# Antibody Recognition of a DUF1858 Domain-Containing Protein

The target is a DUF1858 domain-containing protein from Bacillota, possibly one domain of a longer chain. The binder is an antibody Fv. The structures and binding effects described here are all computed predictions; none has been measured.

Target sequence: MAKLLDLNLTILELTTTYPELVSVLKDLGFEKITDPRIIQTAGRIMTIPKGCRIRKISMETVKQTCIDHGFTIIEEG

Starting Fv, heavy then light chain: VH: EVQLQESGPGLVKPSQSLSLTCTVTGYSITGRSLWNWLRQLPGNKLEWMGYINYEGDINYNPSLKRRISITRDTSKNQFFLQLNSVTTEDTATYYCARRDLLKPTGLDYWGQGTSVTVSS VL: DIQMTQTTSSLSASLGDRVTISCRASQDISGVLNWYQQKPDGTVKLLIYYANNLHSGVPSRFSGSGSGTDYSLTISNLDQDDIATYFCQQDLKRPSTFGGGTKLEIK

Predicted starting complex, target first:
């Protein structure tokens, strides 16, 4: 059973479906993602690609780490 | 009920630009959706061309990247396709279509399609 | 790009039949495959999303199956309204790509 990480979805949507993603994204540089206030506000509009651009985190590193944790990446588009 | 409708000229001369409008009713284009352009070339060749999302961000098929532009006018609830430097190989039926992001599926609403011929 | 292949371009069947339309991807698409119906007038409707989920309003005689690279659309109790061309689409990797279509005719 594949875990589908759709990069068009918001961080709130993805972490609600896959709670384990919170710790994965924190370790990748999304440090404020563990704060429920941030997830319930910025997380409603932020996507992983947007967050990577803003915080200058490698999108390829994020994709590979998520793949290593059993996710299948659905690309934007 | 969400409805999409394509409009624009059905005949375009080679080397000119093809311009199409998709008019959306029943849902705001600033709602959580992707607003796509597709075309069907001769031989049932469906091709995804690109989209503009609910925030105005764009993604294009790399095969068209140098020639395509997708824009929108949120006040008219419309989004637009411009394809530059057309050739007869751009003769196709053009569709606009929506992908919902609130309950993601495939392309759940399509326009009726508009035929565009590129000819001298 | 991921190539989508529908090896049967045309299929003829009788009313009431069960037909199966095949679609193969050039690499694993993990079930991120949709099916569309294009009527002769050019109108297109979503039938199945993510391999086996029936879209709202689509009759239950349509069903989808498959995994990995091999997928199928099954139409049971074939009806006159099912005269159409059926396309598969992978939506896992950009650019999203479509099969060449299978035209269904009814005798």
């Amino acid at each position: 059973m594949a875990k589908l990480l759709d990069l068009n979805l918001t961080i709130l949507e993805l972490t609600t479906t896959y709670p384990e993603l919170v710790s994965v994204l924190k370790d990748l540089g999304f440090e404020k993602i563990t704060d429920p206030r941030i997830i319930q506000t910025a997380g409603r509009i932020m996507t992983i690609p947007k967050g990577c651009r803003i915080r200058k985190i490698s999108m390829e590193t994020v994709k590979q780490t998520c793949i290593d944790h059993g996710f299948t990446i659905i690309e934007e588009g | 009920e969400v409805q999409l409708q394509e409009s624009g000229p059905g005949l375009v001369k080679p080397s000119q630009s093809l311009s199409l409008t998709c008019t959306v009713t029943g849902y705001s284009i600033t709602g959580r959706s992707l607003w796509n352009w597709l075309r069907q070339l001769p031989g049932n060749k469906l091709e995804w061309m690109g989209y503009i999302n609910y925030e105005g961000d764009i993604n294009y098929n790399p095969s068209l990247k140098r020639r395509i532009s997708i824009t929108r006018d949120t006040s008219k609830n419309q989004f637009f396709l411009q394809l530059n430097s057309v050739t007869t190989e751009d003769t196709a039926t053009y569709y606009c279509a929506r992908r919902d992001l609130l309950k993601p599926t495939g392309l759940d609403y399509w326009g009726q399609g508009t035929s565009v011929t590129v000819s001298s | 790009d991921i190539q989508m292949t529908q090896t049967t371009s045309s299929l003829s069947a009788s009313l009431g039949d069960r037909v199966t339309i095949s679609c193969r991807a050039s690499q694993d698409i993990s079930g991120v495959l949709n099916w569309y119906q294009q009527k002769p007038d050019g109108t297109v409707k979503l039938l199945i999303y993510y391999a086996n989920n029936l879209h709202s309003g689509v009759p239950s005689r349509f069903s989808g199956s498959g995994s990995g690279t091999d997928y199928s659309l099954t139409i049971s109790n074939l009806d006159q309204d099912d005269i159409a061309t059926y396309f598969c689409q992978q939506d896992l990797k950009r650019p999203s790509t479509f099969g060449g279509g299978t035209k269904l005719e009814i005798k």

## The site

Binder residues carry the prefix H: or L: and are numbered sequentially along each chain; residues without a prefix belong to the target. The site joins a strand ending in Thr72, Ile73 and Ile74 to the acidic tail Glu75, Glu76 and Gly77. Around it lie Leu4, Asp6, the loop Asn8 to Thr10, and helix residues including Glu13, Lys50 and Lys63. It is a greasy strip with charge on its flanks. In the starting model the heavy chain reaches Asp6, Asn8, Leu9, Glu13, Lys50 and Gly77, while the light chain covers Ile74 and the tail.

## H:arginine 32 to serine, L:aspartate 91 to isoleucine, L:leucine 92 to serine

When these three swaps are modelled together, the complex is predicted to be stabilized, and the variant becomes the working design. In CDR-H1, H:Arg32 gives up a salt bridge with Glu13, and H:Ser32 finds no steady partner. In CDR-L3, L:Asp91 made only faint contact with Ile74 and Gly77; L:Ile91 packs against Ile74 and Glu76 and pairs its backbone with Glu75 and Glu76. L:Ser92 keeps the backbone bond to Glu75 but loses the packing on Ile74. A greasy side chain probably suits Ile74 better than an acid does, though the swaps are not separated.

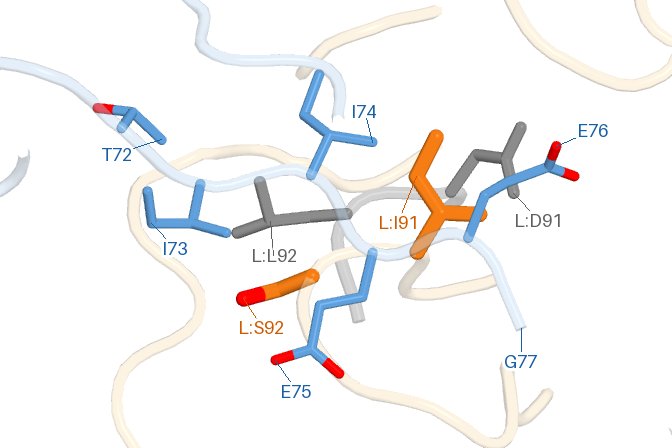
L:leucine 92 to serine and L:aspartate 91 to isoleucine near Thr72 to Gly77, with old side chains gray, new ones orange and target residues blue. Here and below, any dashes link polar atoms that lie close in one sampled model; some don't hold up in repeat predictions, and the text doesn't count them.

## L:isoleucine 91 to lysine

Predicted outcome of this single swap: it strongly destabilizes the complex, so the working design stands. L:Ile91 had packed on Ile74 and Glu76, with backbone bonds to Glu75 and Glu76. The lysine variant yields no placement reliable enough to read new contacts from. A likely reason is the cost of setting a charged side chain against Ile74, even with Glu76 nearby.

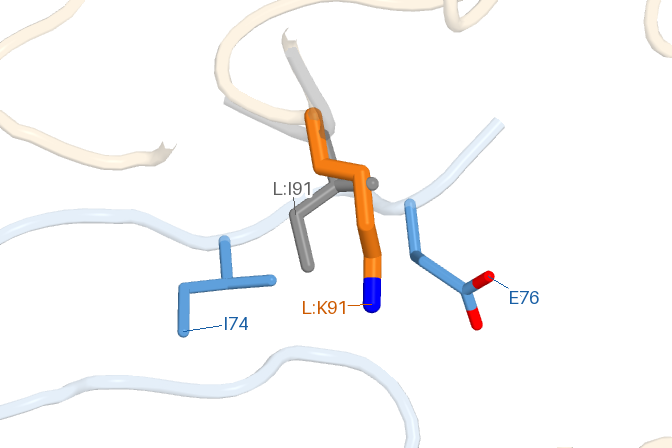
L:isoleucine 91 to lysine, laid onto the earlier pose, with Ile74 and Glu76.

## H:leucine 34 to alanine, L:valine 32 to aspartate

With this pair, binding is predicted to come out far weaker than for the working design, which is kept. H:Leu34, in CDR-H1, had packed on Asn8, and L:Val32, in CDR-L1, on Ile74. The model no longer places either position with confidence. Both swaps remove greasy surface, and the aspartate also brings charge to Ile74, a plausible liability. The pair does not show which change matters more.

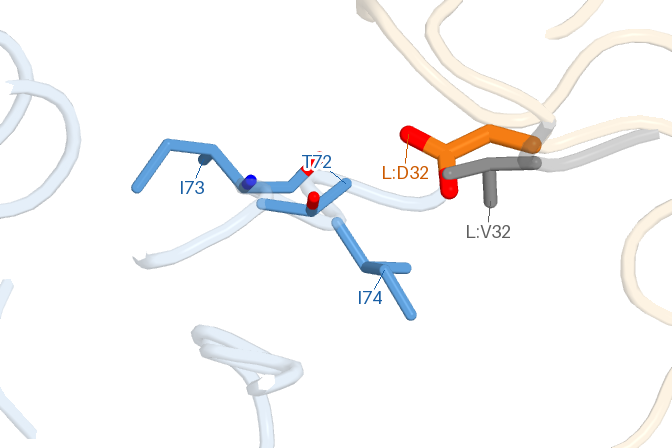
L:valine 32 to aspartate, laid onto the earlier pose, with Thr72, Ile73 and Ile74.

## H:arginine 99 to lysine, L:isoleucine 91 to leucine, L:arginine 94 to lysine

For this trio the predicted affinity flag is down, and steeply; the working design is unchanged. H:Arg99, in CDR-H3, had bridged to Asp6 and packed on Glu76. L:Ile91 had covered Ile74, and L:Arg94 had bonded to Glu75 through its backbone and to the backbone of Gly77 through its side chain. All three swaps preserve charge or greasiness, yet the variant has no dependable pose. The contacts do not explain why, or which swap is to blame.

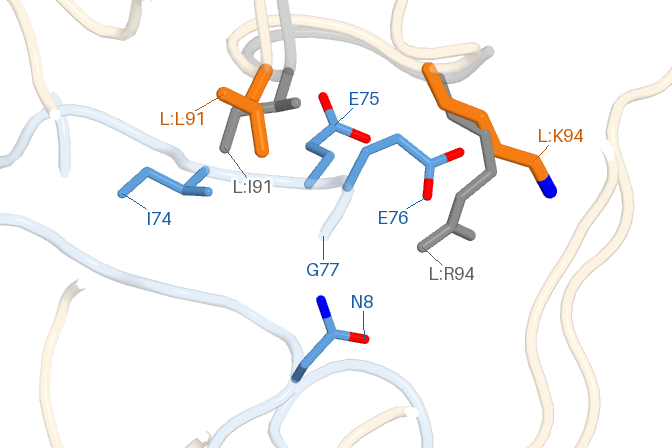
L:isoleucine 91 to leucine and L:arginine 94 to lysine, with Asn8, Ile74, Glu75, Glu76 and Gly77.

## H:asparagine 36 to phenylalanine, H:tyrosine 51 to glutamate, H:leucine 107 to alanine

When these heavy-chain swaps are modelled, the complex is predicted to be greatly destabilized, and the variant is set aside. H:Tyr51, in CDR-H2, had hydrogen-bonded to Asn8; H:Asn36 had only brushed Glu76, and H:Leu107 had no steady contact. The new side chains cannot be placed reliably. An acid at 51, close to the target's acidic tail, may be unwelcome, but the three effects are entangled.

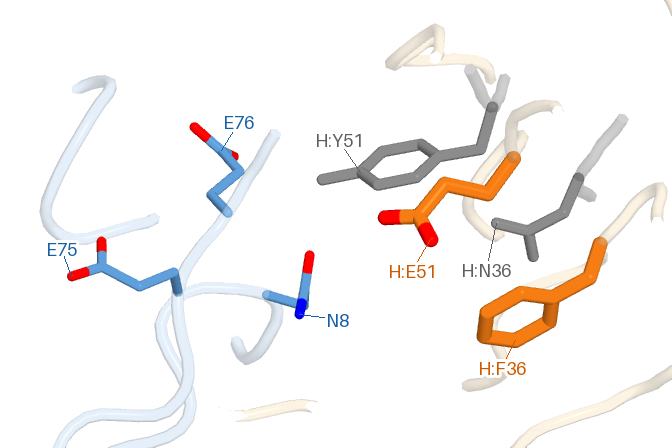
H:tyrosine 51 to glutamate and H:asparagine 36 to phenylalanine, with Asn8, Glu75 and Glu76.

## H:leucine 34 to histidine, L:serine 92 to arginine

Predicted outcome of this pair: a large destabilization of the complex, leaving the working design in place. H:Leu34 had packed on Asn8, and L:Ser92 had joined Glu75 backbone to backbone. An arginine beside Glu75 looks attractive on charge alone, yet no trustworthy pose emerges. Losing the greasy side chain at H:34 may contribute, as it may have with alanine, but neither test isolates that position.

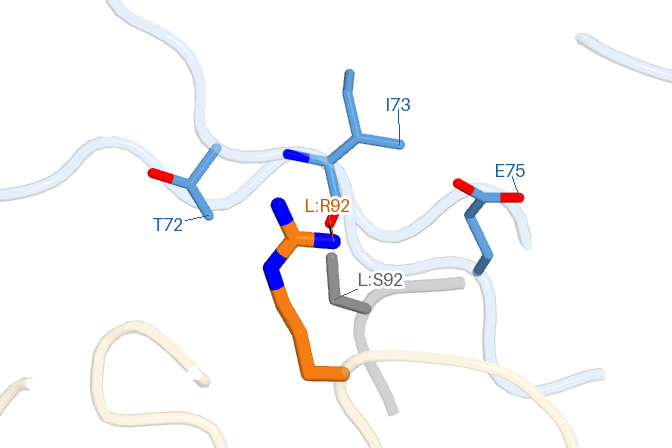
L:serine 92 to arginine, with Thr72, Ile73 and Glu75.

## L:valine 32 to leucine

With this lone swap, binding is predicted to be much weaker than for the working design, which carries on unaltered. L:Val32 had packed on Ile74; the leucine has no well-defined position in the model. Since both side chains are greasy, the likelier problem is size: the pocket may not have room for a longer one.

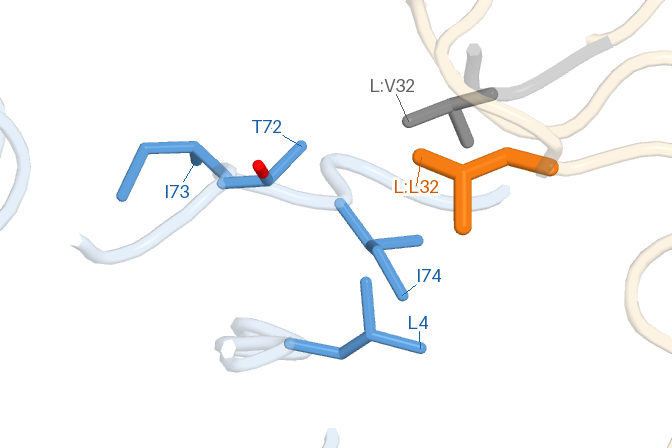
L:valine 32 to leucine, with Leu4, Thr72, Ile73 and Ile74.

## H:tyrosine 51 to histidine, L:valine 32 to methionine, L:arginine 94 to isoleucine

The predicted affinity flag for this combination is sharply down, and the working design stays. The swaps touch the H:Tyr51 bond to Asn8, the L:Val32 packing on Ile74, and L:Arg94, whose side chain had reached the backbone of Gly77. The model cannot settle the new interface. Methionine, like leucine, is longer than valine, so crowding at L:32 is a reasonable suspect, though not an isolated one.

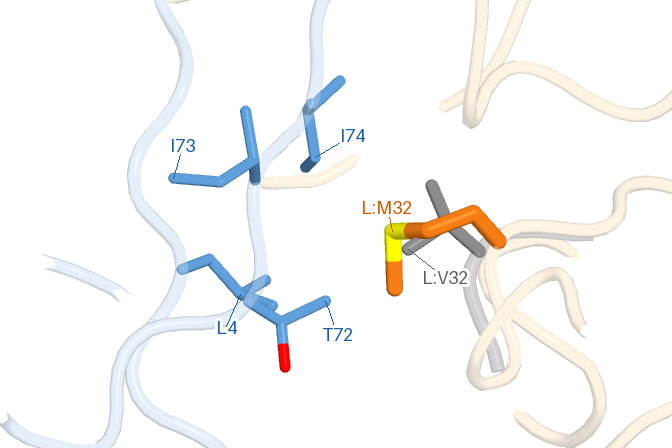
L:valine 32 to methionine, with Leu4, Thr72, Ile73 and Ile74.

## L:serine 92 to histidine, L:lysine 93 to arginine

When this CDR-L3 pair is modelled, the complex is predicted to be stabilized, and the variant becomes the new working design. L:Ser92 offered only its backbone bond to Glu75. L:His92 keeps that bond, packs on Ile73 and hydrogen-bonds to the backbone of Ile73 through its side chain. L:Lys93 had grazed Glu75; L:Arg93 forms a salt bridge with it, despite lying near the like-charged Lys63. The added polar and charged contacts probably help, but the two swaps share any credit.

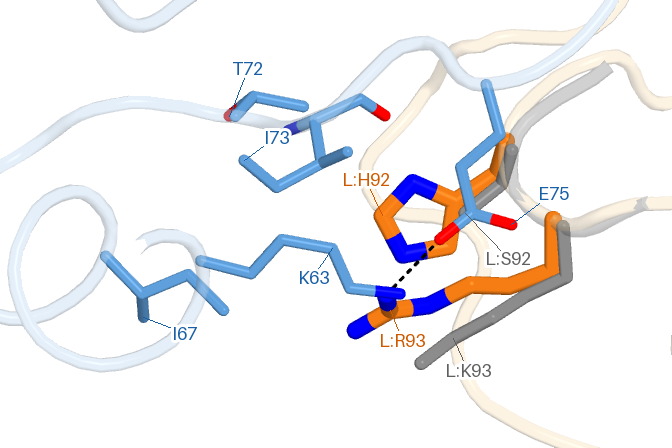
L:serine 92 to histidine and L:lysine 93 to arginine, with Lys63, Ile67, Thr72, Ile73 and Glu75.

## H:arginine 99 to lysine

Predicted outcome of this swap, now on its own: it severely destabilizes the complex, and the working design is retained. H:Arg99 had held a salt bridge with Asp6 and packed on Gly77; the lysine has no confident placement. Charge is conserved, so charge alone seems insufficient. Arginine's broader head group, able to make more hydrogen bonds, may be what counts.

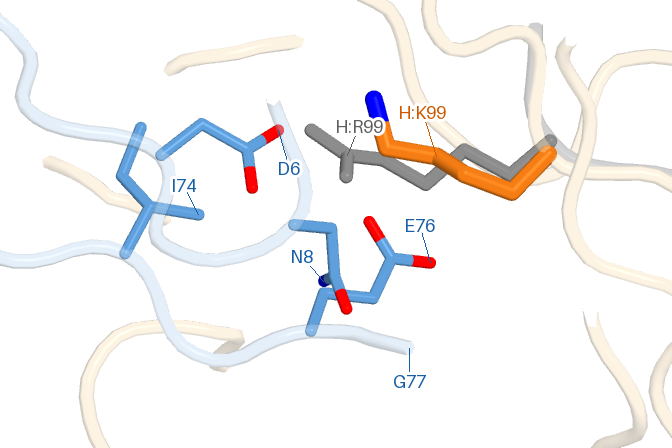
H:arginine 99 to lysine, with Asp6, Asn8, Ile74, Glu76 and Gly77.

## L:serine 30 to leucine

With this CDR-L1 swap, binding is predicted to be weaker than for the working design, which is kept. L:Ser30 had merely grazed Thr72, whereas L:Leu30 packs on it. Elsewhere, however, L:Arg93 loses its salt bridge with Glu75. Greasy packing against a polar threonine probably does not repay that loss.

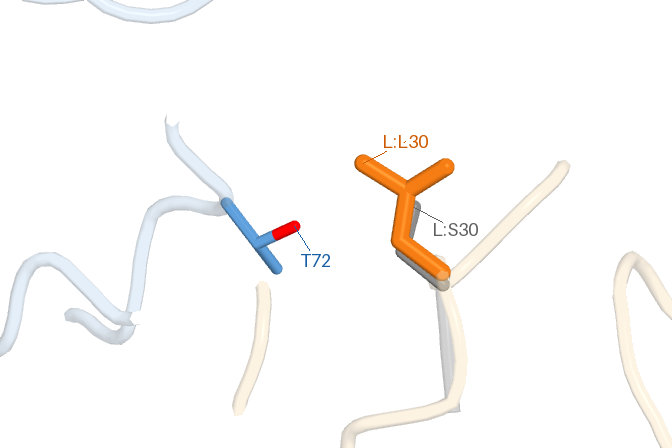
L:serine 30 to leucine, with Thr72.

## H:glutamate 55 to serine, H:asparagine 59 to arginine, L:histidine 92 to tryptophan

For these three swaps the predicted affinity flag is strongly down, and the working design remains. L:Trp92 packs broadly on Thr72, Ile73 and Ile74, but L:Tyr50 and L:Ile91 lose their packing on Ile74, and L:Ile91 its backbone bond to Glu75. In CDR-H2, H:Glu55 had lightly touched Ile45 and H:Ser55 lightly touches Lys50, while H:Arg59, previously a contact-free asparagine, sits near the like-charged Arg53. Trading an acid for a base overall beside this basic patch may hurt, but the shares cannot be divided.

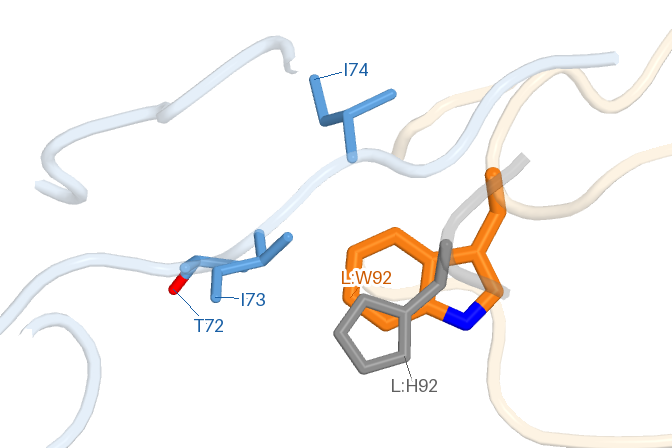
L:histidine 92 to tryptophan, with Thr72, Ile73 and Ile74.

## H:tyrosine 51 to phenylalanine

When this swap is modelled, the complex is predicted to be essentially unaffected, and the working design is not replaced. H:Tyr51 had hydrogen-bonded to Asn8; H:Phe51 only skims Asn8, Glu76 and Gly77. The hydroxyl group that phenylalanine lacks therefore appears to add little.

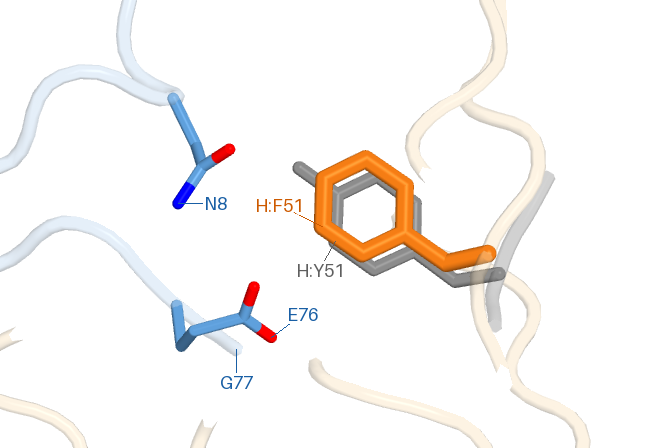
H:tyrosine 51 to phenylalanine, with Asn8, Glu76 and Gly77.

## L:isoleucine 91 to alanine, L:histidine 92 to tyrosine, L:arginine 93 to lysine

Predicted outcome of this trio: a large destabilization, so the working design holds. L:Ala91 shifts to Gly77 and no longer covers Ile74. L:Tyr92 keeps the backbone bond to Glu75 but loses Ile73, and L:Lys93 exchanges a salt bridge with Glu75 for glancing contact. New hydrogen bonds from H:Tyr54 to the backbone of Ile45 and from L:Tyr50 to Asp6 do not compensate. Alanine is probably too small to cover Ile74, though all three swaps may matter.

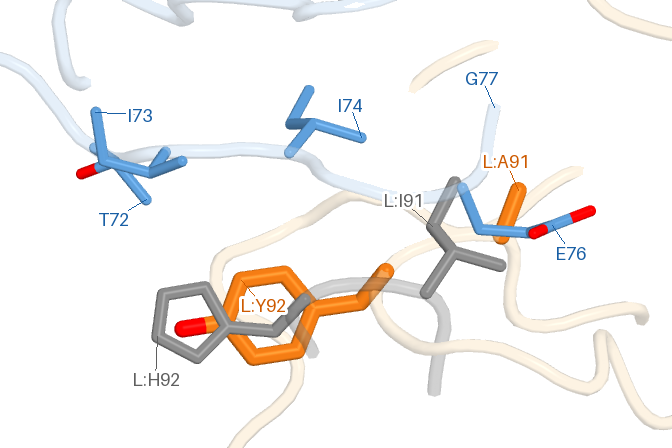
L:histidine 92 to tyrosine and L:isoleucine 91 to alanine, with Thr72, Ile73, Ile74, Glu76 and Gly77.

## H:serine 32 to arginine

With this swap, binding is predicted to come out stronger than for the working design, and the variant takes its place. H:Ser32 had no steady contact; H:Arg32 forms a salt bridge with Glu13. Pairing opposite charges is the likely benefit, and here the swap stands alone.

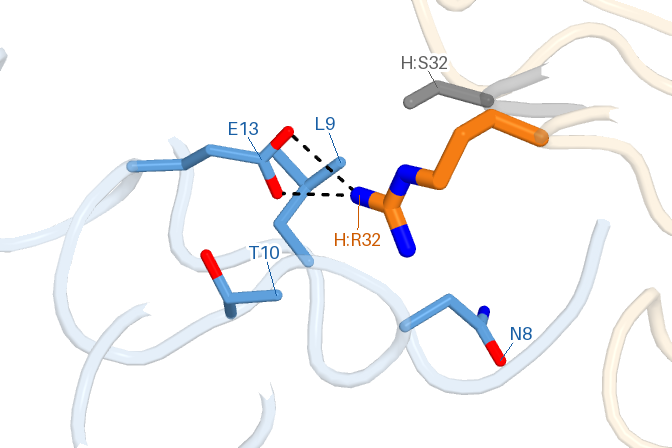
H:serine 32 to arginine, with Asn8, Leu9, Thr10 and Glu13.

## The final design

This last variant is the best overall, predicted to bind far better than the starting Fv, with moderate confidence in its interface. It differs from the start only in CDR-L3: L:Ile91, L:His92 and L:Arg93.

Final Fv, heavy then light chain: VH: EVQLQESGPGLVKPSQSLSLTCTVTGYSITGRSLWNWLRQLPGNKLEWMGYINYEGDINYNPSLKRRISITRDTSKNQFFLQLNSVTTEDTATYYCARRDLLKPTGLDYWGQGTSVTVSS VL: DIQMTQTTSSLSASLGDRVTISCRASQDISGVLNWYQQKPDGTVKLLIYYANNLHSGVPSRFSGSGSGTDYSLTISNLDQDDIATYFCQQIHRRPSTFGGGTKLEIK

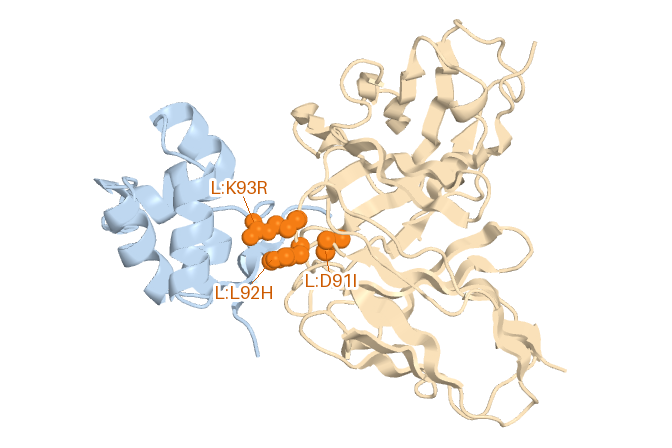
The whole final complex, with the target pale blue, the binder pale orange and the side chains that differ from the start shown as orange spheres.

## What this target wants from a binder

The predictions favor a greasy center with charges matched around it. At L:91, isoleucine covers Ile74; lysine fails there alone, and leucine and alanine fail only in combinations. L:32 favors valine, since leucine alone is heavily penalized. Around this core, arginine at H:99 faces Asp6, where lysine is no substitute, and arginine at H:32 answers Glu13.

Histidine at L:92 and arginine at L:93 are favored as a pair, reaching Ile73 and Glu75. H:51 accepts tyrosine or phenylalanine. Keeping leucine at H:34, glutamate at H:55 and arginine at L:94 looks prudent, but their replacements were tested only alongside other swaps.

The predictions advise against charge facing Ile74, longer side chains at L:32, and added packing on Thr72 that costs the L:Arg93 salt bridge. New acids near the tail and new bases near Lys50 and Arg53 are also suspect, though less firmly established.